Side-chain replacements in a minibinder against ribosomal protein uS10

The target was the small ribosomal subunit protein uS10 from the Microgenomates group.

Target sequence: MASGRLRVKLKSYDHRLIDEAAAKILDVAIATGVKIIGPIPLPTKRTLMSVIPASTRGVKNAQEHFEMLVHKRLIDIMDPTPRTIDSLSNLDLPAGVSIEIKM

Starting binder sequence: GRAARAIRKAIKKLNKYSKKYLKNGKKDDKKLEKKMIKTAEKAIAAALPPARRRAARRRLRRLLRRRRDLAQRLIAAQLILIIILIS

Modelled complex:
């Protein structure tokens, strides 16, 4: 039996979506009896976007700036079983959440 | 092993696609989806003997068919590879 850690990093521009996704992952881990650590909030990343809305095209100094915040959560699933992974693969996670997995 | 290394390499590529998904905001990016499927199928071929490849590819395709969002498809691809790794 391989001892290991499944590290799941969640990213989203919407904190409500990321918290929903984290809760669903936790429910699966609890239901399948594996040990988890997290969700740990990681530092929020700020991304600045500049756009010219179509409604103001051709207007002098019409450039608008938007601050986009990337929320992050970290979940460690310890010694995941094939049942845990299979249940995770069947989850219906909200759109707009990016997941990165590291073992 | 060689199989484990192929799986880990594929997961790293799938993580890069997850970053592109979030950056682009596109729910349905056909180019990125094609890269994702190719990466997952290549890893299956490298990690499994021929007898098990067909079943793994069928499982991948089934999970993808039930998902319209690219993020959900990326997760499914990664998790199938992880099942292979820990089996």
């Amino acid at each position: 039996m391989a001892s290991g850690r499944l590290r799941v990093k969640l990213k989203s521009y919407d904190h409500r979506l990321i918290d929903e996704a984290a809760a669903k992952i936790l429910d699966v881990a609890i239901a399948t009896g594996v040990k988890i650590i997290g969700p740990i909030p990681l530092p929020t990343k700020r991304t600045l976007m500049s756009v010219i809305p179509a409604s103001t095209r051709g207007v002098k100094n019409a450039q608008e700036h938007f601050e986009m915040l990337v929320h992050k959560r970290l979940i460690d699933i310890m010694d995941p079983t094939p049942r845990t992974i299979d249940s995770l693969s069947n989850l219906d996670l909200p759109a707009g959440v990016s997941i990165e997995i590291k073992m | 092993g060689r199989a484990a290394r192929a799986i880990r390499k594929a997961i790293k590529k799938l993580n890069k696609y997850s970053k592109k998904y979030l950056k682009n905001g596109k729910k349905d990016d056909k180019k990125l989806e094609k890269k994702m499927i190719k990466t997952a199928e290549k890893a299956i071929a490298a990690a499994l003997p021929p007898a098990r490849r067909r079943a793994a590819r069928r499982r991948l395709r089934r999970l993808l068919r039930r998902r319209r969002d690219l993020a959900q498809r990326l997760i499914a691809a990664q998790l199938i590879l992880i099942i292979i790794l820990i089996s």

All structures were computed, and the effects on binding are estimates drawn from them that have not been tested by experiment.

1. The first trial made I82M in the starting design, which served as the initial reference. Binder I82, in helix 4, lay against target L6, I85, I101 and M103. The replacement was a large predicted loss, and the binder could no longer be placed reliably on the target. This hydrophobic patch may need a compact, branched side chain more than a long, flexible one.

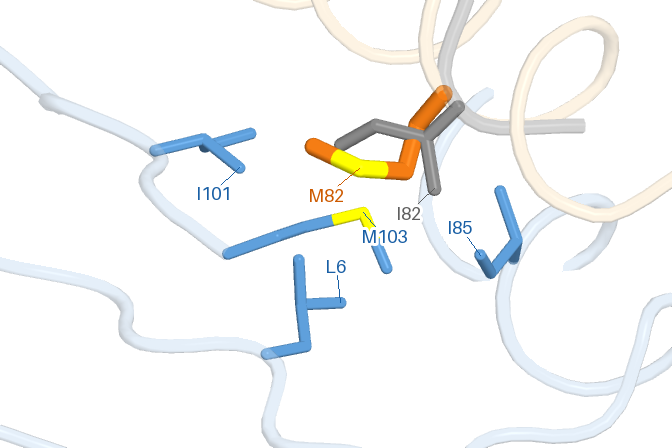
Binder I82M near target L6, I85, I101 and M103, with the old side chain in gray, the new one in orange and target residues in blue. These views use one predicted model apiece and draw its polar contacts as dashes; the description keeps to bonds found in a majority of the models.

2. I83Y replaced the next residue of binder helix 4, which touched target I85 and D86. The variant was a far better predicted binder and became the reference. Y83 rested on target P82 and I85, and its ring probably covered this surface better than isoleucine had. Elsewhere, binder I86 reached target I85, and hydrogen bonds formed from binder R59 to target S89 and from the binder L22 backbone to target Y13.

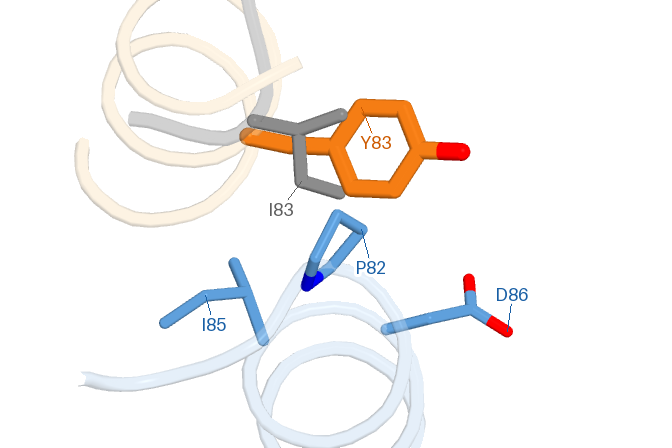
Binder I83Y with target P82, I85 and D86.

3. L79K put a lysine in binder helix 4 where leucine had contacted target I85, L88 and S89. The predicted effect was strongly negative, and L79 was kept. No dependable model of the complex emerged, plausibly because a charged group is costly to bury against a largely nonpolar face of the target helix.

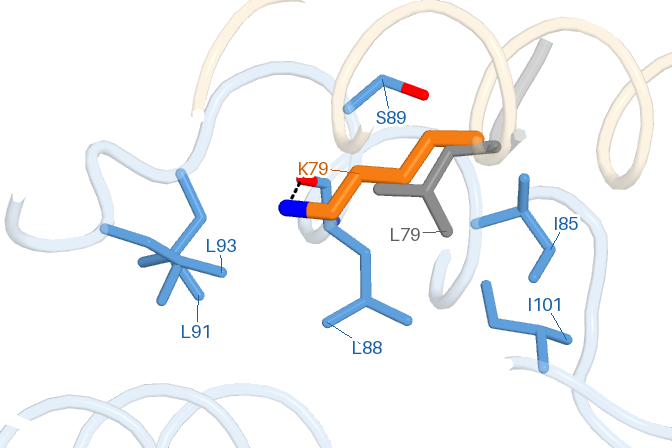
Binder L79K with target I85, L88, S89 and nearby residues.

4. K19H/L22Y/Y83I combined two replacements in binder helix 1 with a return to isoleucine at position 83. K19 had touched target E100, L22 had met target K11, Y13 and S98, and Y83 had covered target P82 and I85. The result was a large predicted loss, with no well-defined bound arrangement. Undoing the gain of trial 2 probably contributed, but the effects of the helix 1 replacements were not isolated.

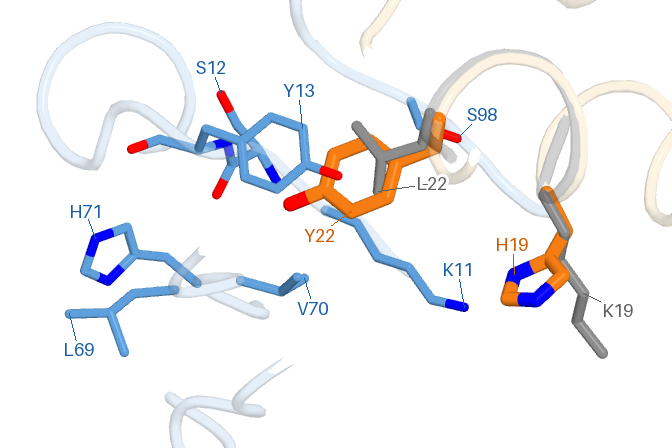
Binder L22Y and K19H with target residues including K11, S12, Y13 and S98.

5. Q78K altered a glutamine in binder helix 4 that hydrogen-bonded to the backbone of target I99 and leaned on target I101. This gave a poorer predicted binder. Lysine preserved both contacts, but binder S18, L22 and R59 lost hydrogen bonds, and binder K19 came close to the like-charged target K11. The cost may therefore have come from small shifts across the interface.

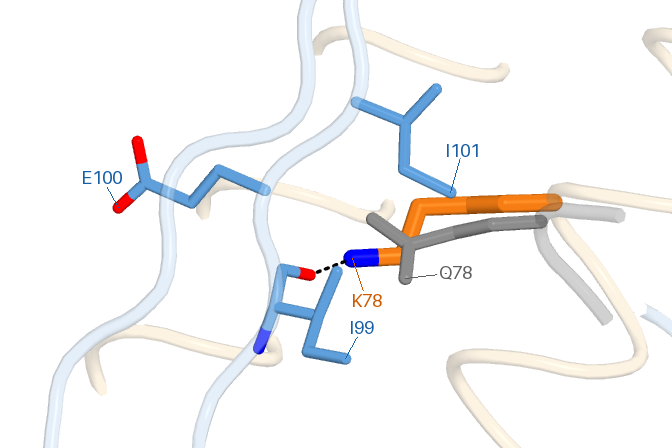
Binder Q78K with target I99, E100 and I101.

6. Y83L exchanged the binder tyrosine lying on target P82 and I85 for a smaller, aliphatic residue. The predicted effect was negative, so Y83 stayed. Leucine reached the same target residues, which suggests that the advantage of tyrosine over both leucine and isoleucine lay in how its broad, flat ring fitted against them.

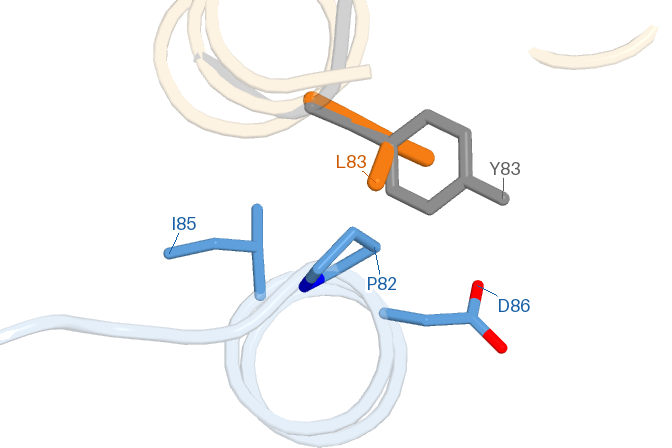
Binder Y83L with target P82, I85 and D86.

7. L70P/Y83Q/I86Y changed three positions in binder helix 4. L70 had no stable contact with the target, Y83 touched target P82 and I85, and I86 touched target T81, P82 and I85. A large predicted loss followed. Q83 retained only target I85, Y86 met target P80 instead of its former partners, and P70 remained out of contact. Uncovering target P82 was a likely cause, although proline could also have disturbed the binder helix.

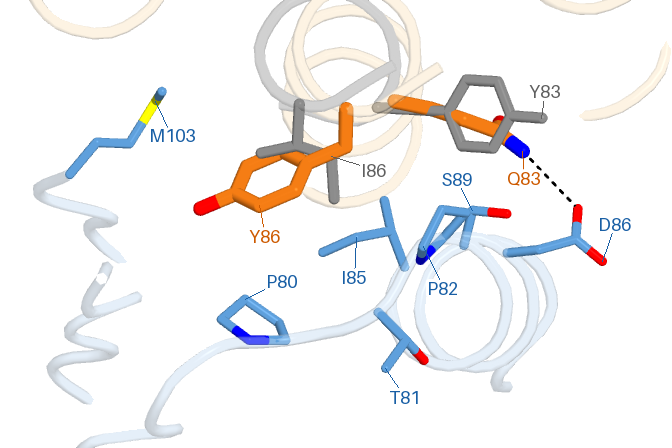
Binder I86Y and Y83Q with target P80, T81, P82, I85 and nearby residues.

8. L79I replaced the binder leucine facing target I85, L88 and S89 with its isomer. The variant was a poorer predicted binder and was set aside. I79 had the same neighbors, while binder I86 lost touch with target T81. Since lysine had also fared badly here, the site appeared to favor the shape of leucine as well as its hydrophobicity.

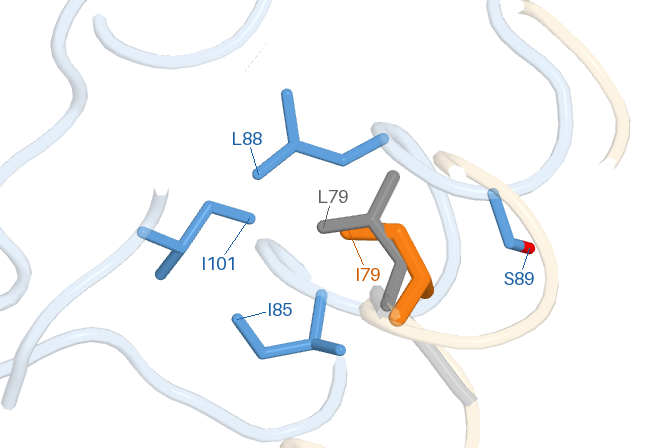
Binder L79I with target I85, L88, S89 and I101.

9. I11W enlarged a residue in binder helix 1 that only grazed target I101. Its predicted effect was strongly negative. Tryptophan lay against target I101, K102 and M103 and hydrogen-bonded to the I101 backbone, but binder I82 lost contact with target M103, and binder R59 lost its bond to target S89. The bulky ring may have competed with helix 4 for the end of the target chain, making new contacts at the expense of better ones.

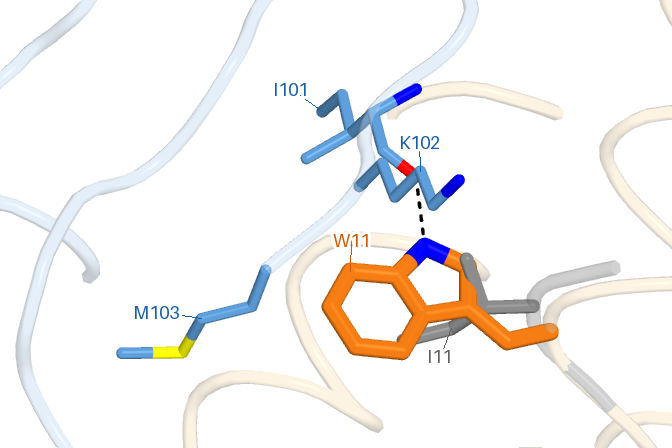
Binder I11W with target I101, K102 and M103.

10. I86L was made near the end of binder helix 4, where isoleucine touched target T81, P82 and I85. Predicted binding was essentially unchanged, and the reference was retained. Leucine kept target P82 and I85 and traded T81 for P80, while binder Y83 picked up target D86. This position seemed to tolerate some variation in aliphatic shape.

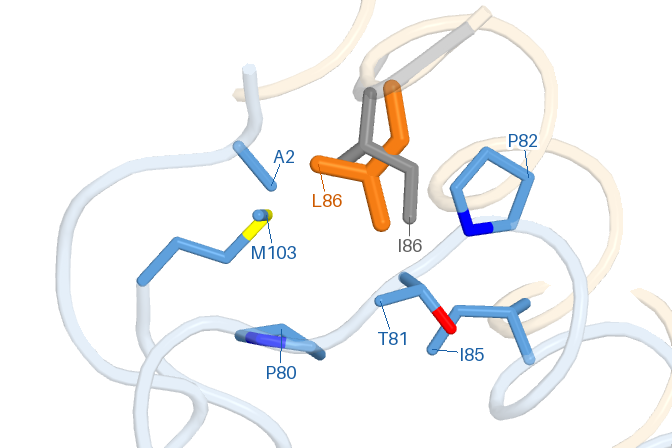
Binder I86L with target residues including P80, T81, P82 and I85.

11. N15Q lengthened an amide side chain in binder helix 1 that touched target E100 and hydrogen-bonded to the backbone of target I101. The predicted effect was neutral, and N15 was kept. Glutamine preserved the backbone bond but left E100, as did binder K19, and binder S18 lost its bonds to target S98 and I99. New contacts from binder L79 to target I101 and from binder Y83 to target D86 may have compensated.

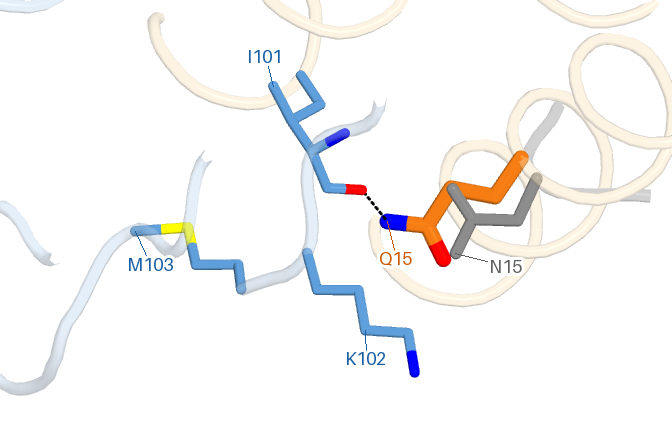
Binder N15Q with target I101, K102 and M103, the old binder laid onto the new pose.

12. A71M/L79I/I82L altered three nonpolar residues of binder helix 4. A71 had brushed target V97, L79 had faced target I85, L88 and S89, and I82 had met target L6, I85, I101 and M103. Together the replacements produced a predicted loss. M71 reached target V97 and S98 and I79 kept the partners of leucine, but L82 no longer touched target I85. L79I had been unfavorable alone and could have accounted for the result, leaving the other two effects uncertain.

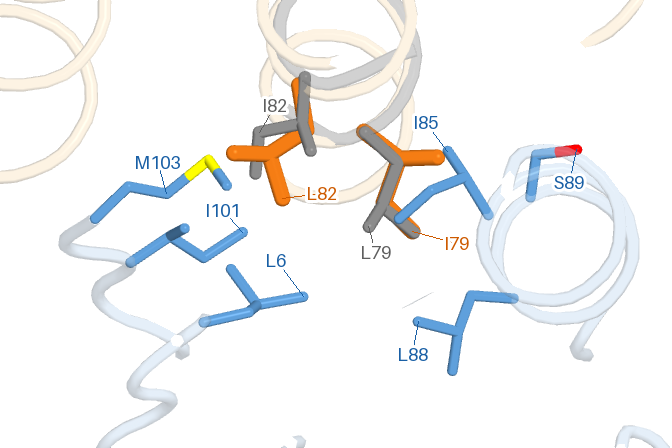
Binder I82L and L79I with target L6, I85, L88, S89, I101 and M103.

13. S18N/Y21L/Q78V replaced binder residues that hydrogen-bonded to the target backbone: S18 in helix 1 and Q78 in helix 4 at target I99, and Y21 in helix 1 at target G96. The variant was a poorer predicted binder. N18 still bonded to I99, but L21 made no lasting contact and V78 kept only the contact with target I101. Aliphatic side chains cannot form hydrogen bonds, so leaving the target backbone without these partners was a plausible cause, though no single replacement could be blamed.

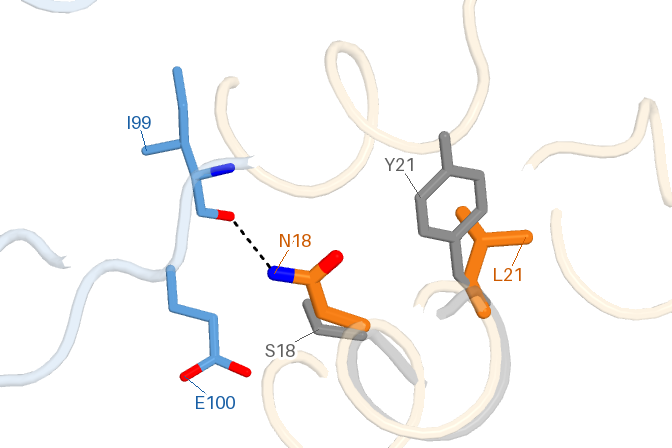
Binder S18N and Y21L with target I99 and E100, the old binder laid onto the new pose.

14. R66V removed an arginine in binder helix 3 that formed a hydrogen bond with target N90 and a salt bridge with target D92. There was no appreciable predicted gain or loss, and the reference stood. Valine made no persistent contact with the target. The arginine interactions apparently added little, as is common where water competes for polar groups.

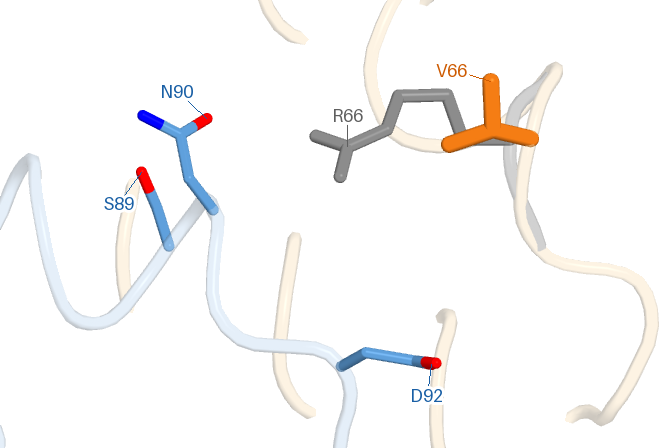
Binder R66V with target S89, N90 and D92.

15. L22I changed a leucine in binder helix 1 that lay against target K11, Y13 and S98 and bonded to Y13 through its backbone. The outcome was a predicted loss. Isoleucine only skimmed target S98, and binder S18 lost its bonds to target S98 and I99, although binder K19 formed a salt bridge with target E100. Branching nearer the backbone probably changed how helix 1 sat along the target strand.

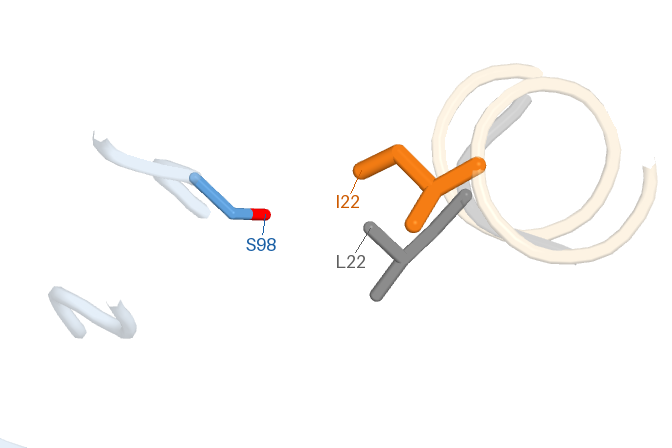
Binder L22I with target S98, the old binder laid onto the new pose.

16. I75F introduced an aromatic ring in binder helix 4, where isoleucine touched target L93 and I99. The predicted effect was positive, and this design, carrying I75F/I83Y, became the reference. Phenylalanine kept both partners and extended to target I101. It likely filled hydrophobic space that isoleucine had left open, and the other contacts were undisturbed.

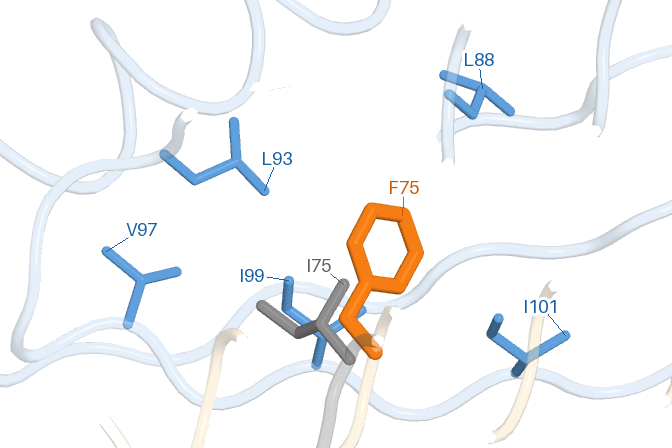
Binder I75F with target L88, L93, V97, I99 and I101.

17. I11Y/R67T/L85I spanned three parts of the binder. I11 in helix 1 had lightly touched target I101 and M103, R67 in the loop before helix 4 had hydrogen-bonded to the backbone of target S89 and L91, and L85 in helix 4 had met target M1 and M103. The variant was a far poorer predicted binder. Y11 lay on target I101 and K102, T67 was out of contact, and binder I85 kept only target M103. Binder N15 also lost its bond to target I101, and binder Y83 left target P82. As in trial 9, a large ring at position 11 may have disrupted neighboring contacts, but it was not tested separately here.

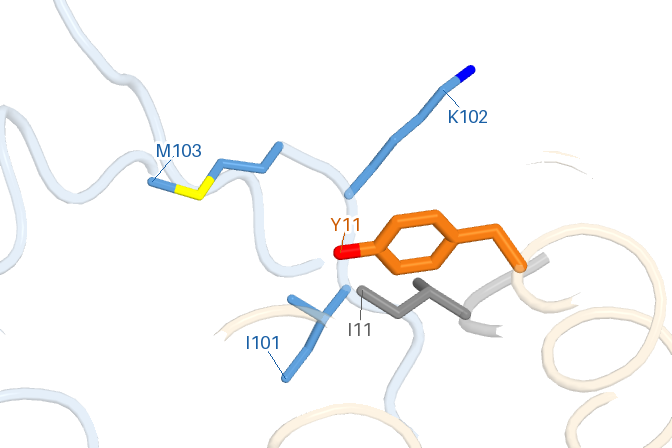
Binder I11Y with target I101, K102 and M103.

18. R67M replaced only the binder loop arginine that bonded to the backbone of target S89 and L91. Predicted binding stayed about level, and R67 was retained. Methionine made just glancing contact with those residues, while binder Q72 gained a hydrogen bond to target D92. The arginine bonds thus seemed dispensable, and their removal alone was unlikely to explain trial 17.

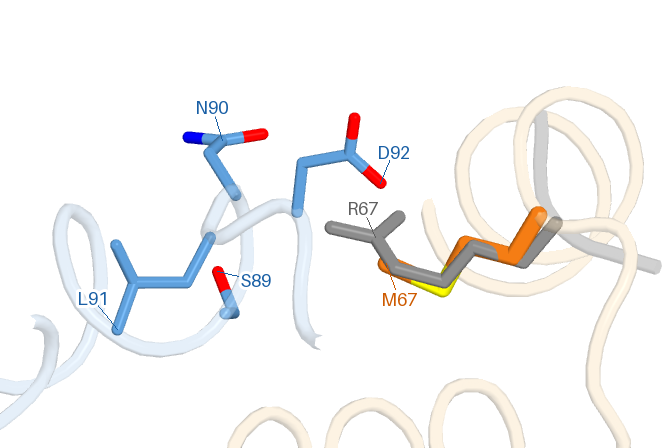
Binder R67M with target S89, N90, L91 and D92.

19. A71G/Q78K/I86M altered binder helix 4, where A71 grazed target V97, Q78 touched target I101, and I86 touched target T81, P82 and I85. The combination was a predicted gain and became the reference. G71 and M86 kept the partners of their predecessors, and K78 hydrogen-bonded to the backbone of target I99. Binder L79 gained target I101, while binder I82 lost target L6. These contacts did not clearly explain the gain. Q78K alone had been unfavorable in trial 5, so either its companions outweighed it or it behaved differently beside F75.

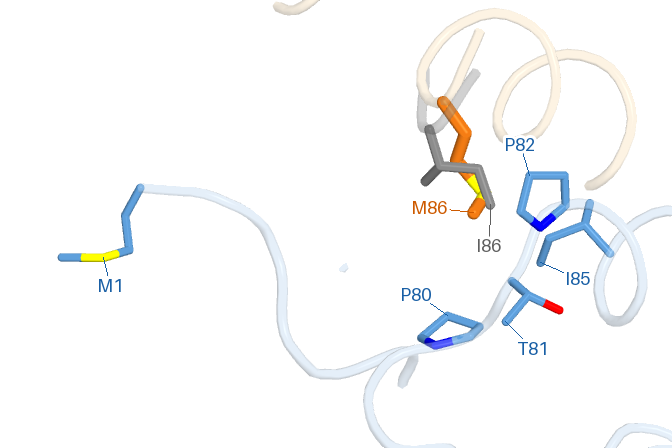
Binder I86M with target M1, P80, T81, P82 and I85.

The design from trial 19 was the best overall. It carried A71G/I75F/Q78K/I83Y/I86M and was a far better predicted binder than the starting design, with a confidently modeled interface.

Final binder sequence: GRAARAIRKAIKKLNKYSKKYLKNGKKDDKKLEKKMIKTAEKAIAAALPPARRRAARRRLRRLLRRRRDLGQRLFAAKLILIYILMS

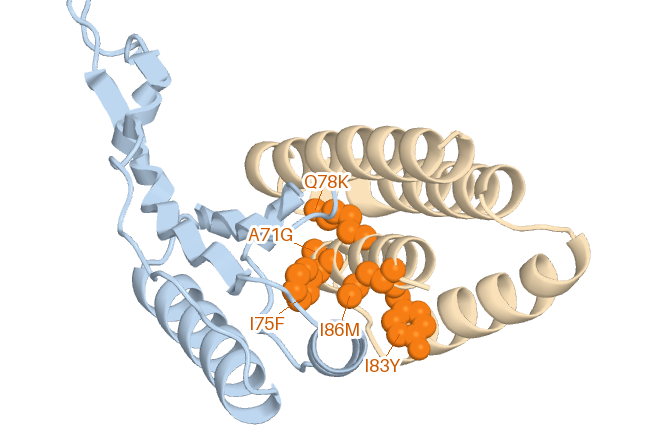
The whole final complex, with the target in pale blue, the binder in pale orange and the side chains that differ from the start as orange spheres.

The predictions favored a binder whose helix 4 laid closely fitted hydrophobic side chains on target P82, I85, L88, L93, I99, I101 and M103. Aromatic rings gave the only gains traceable to single replacements: tyrosine at binder position 83, over target P82 and I85, and phenylalanine at 75, over target L93, I99 and I101. Between them, the binder did best with leucine at 79 and isoleucine at 82. Position 86 accepted isoleucine, leucine or methionine, although M86, G71 and K78 were favored only as a set.

Along the target segment from G96 to I101, the predictions favored binder side chains able to hydrogen-bond to the backbone, supplied by N15, S18, Y21 and residue 78, with L22 seated against target K11, Y13 and S98. Binder R66 and R67 could each be replaced at little predicted cost. The changes to avoid were lysine at 79, methionine at 82, isoleucine in place of leucine at 22 or 79, loss of the ring at 83, and a bulky aromatic at 11, even where it added contacts.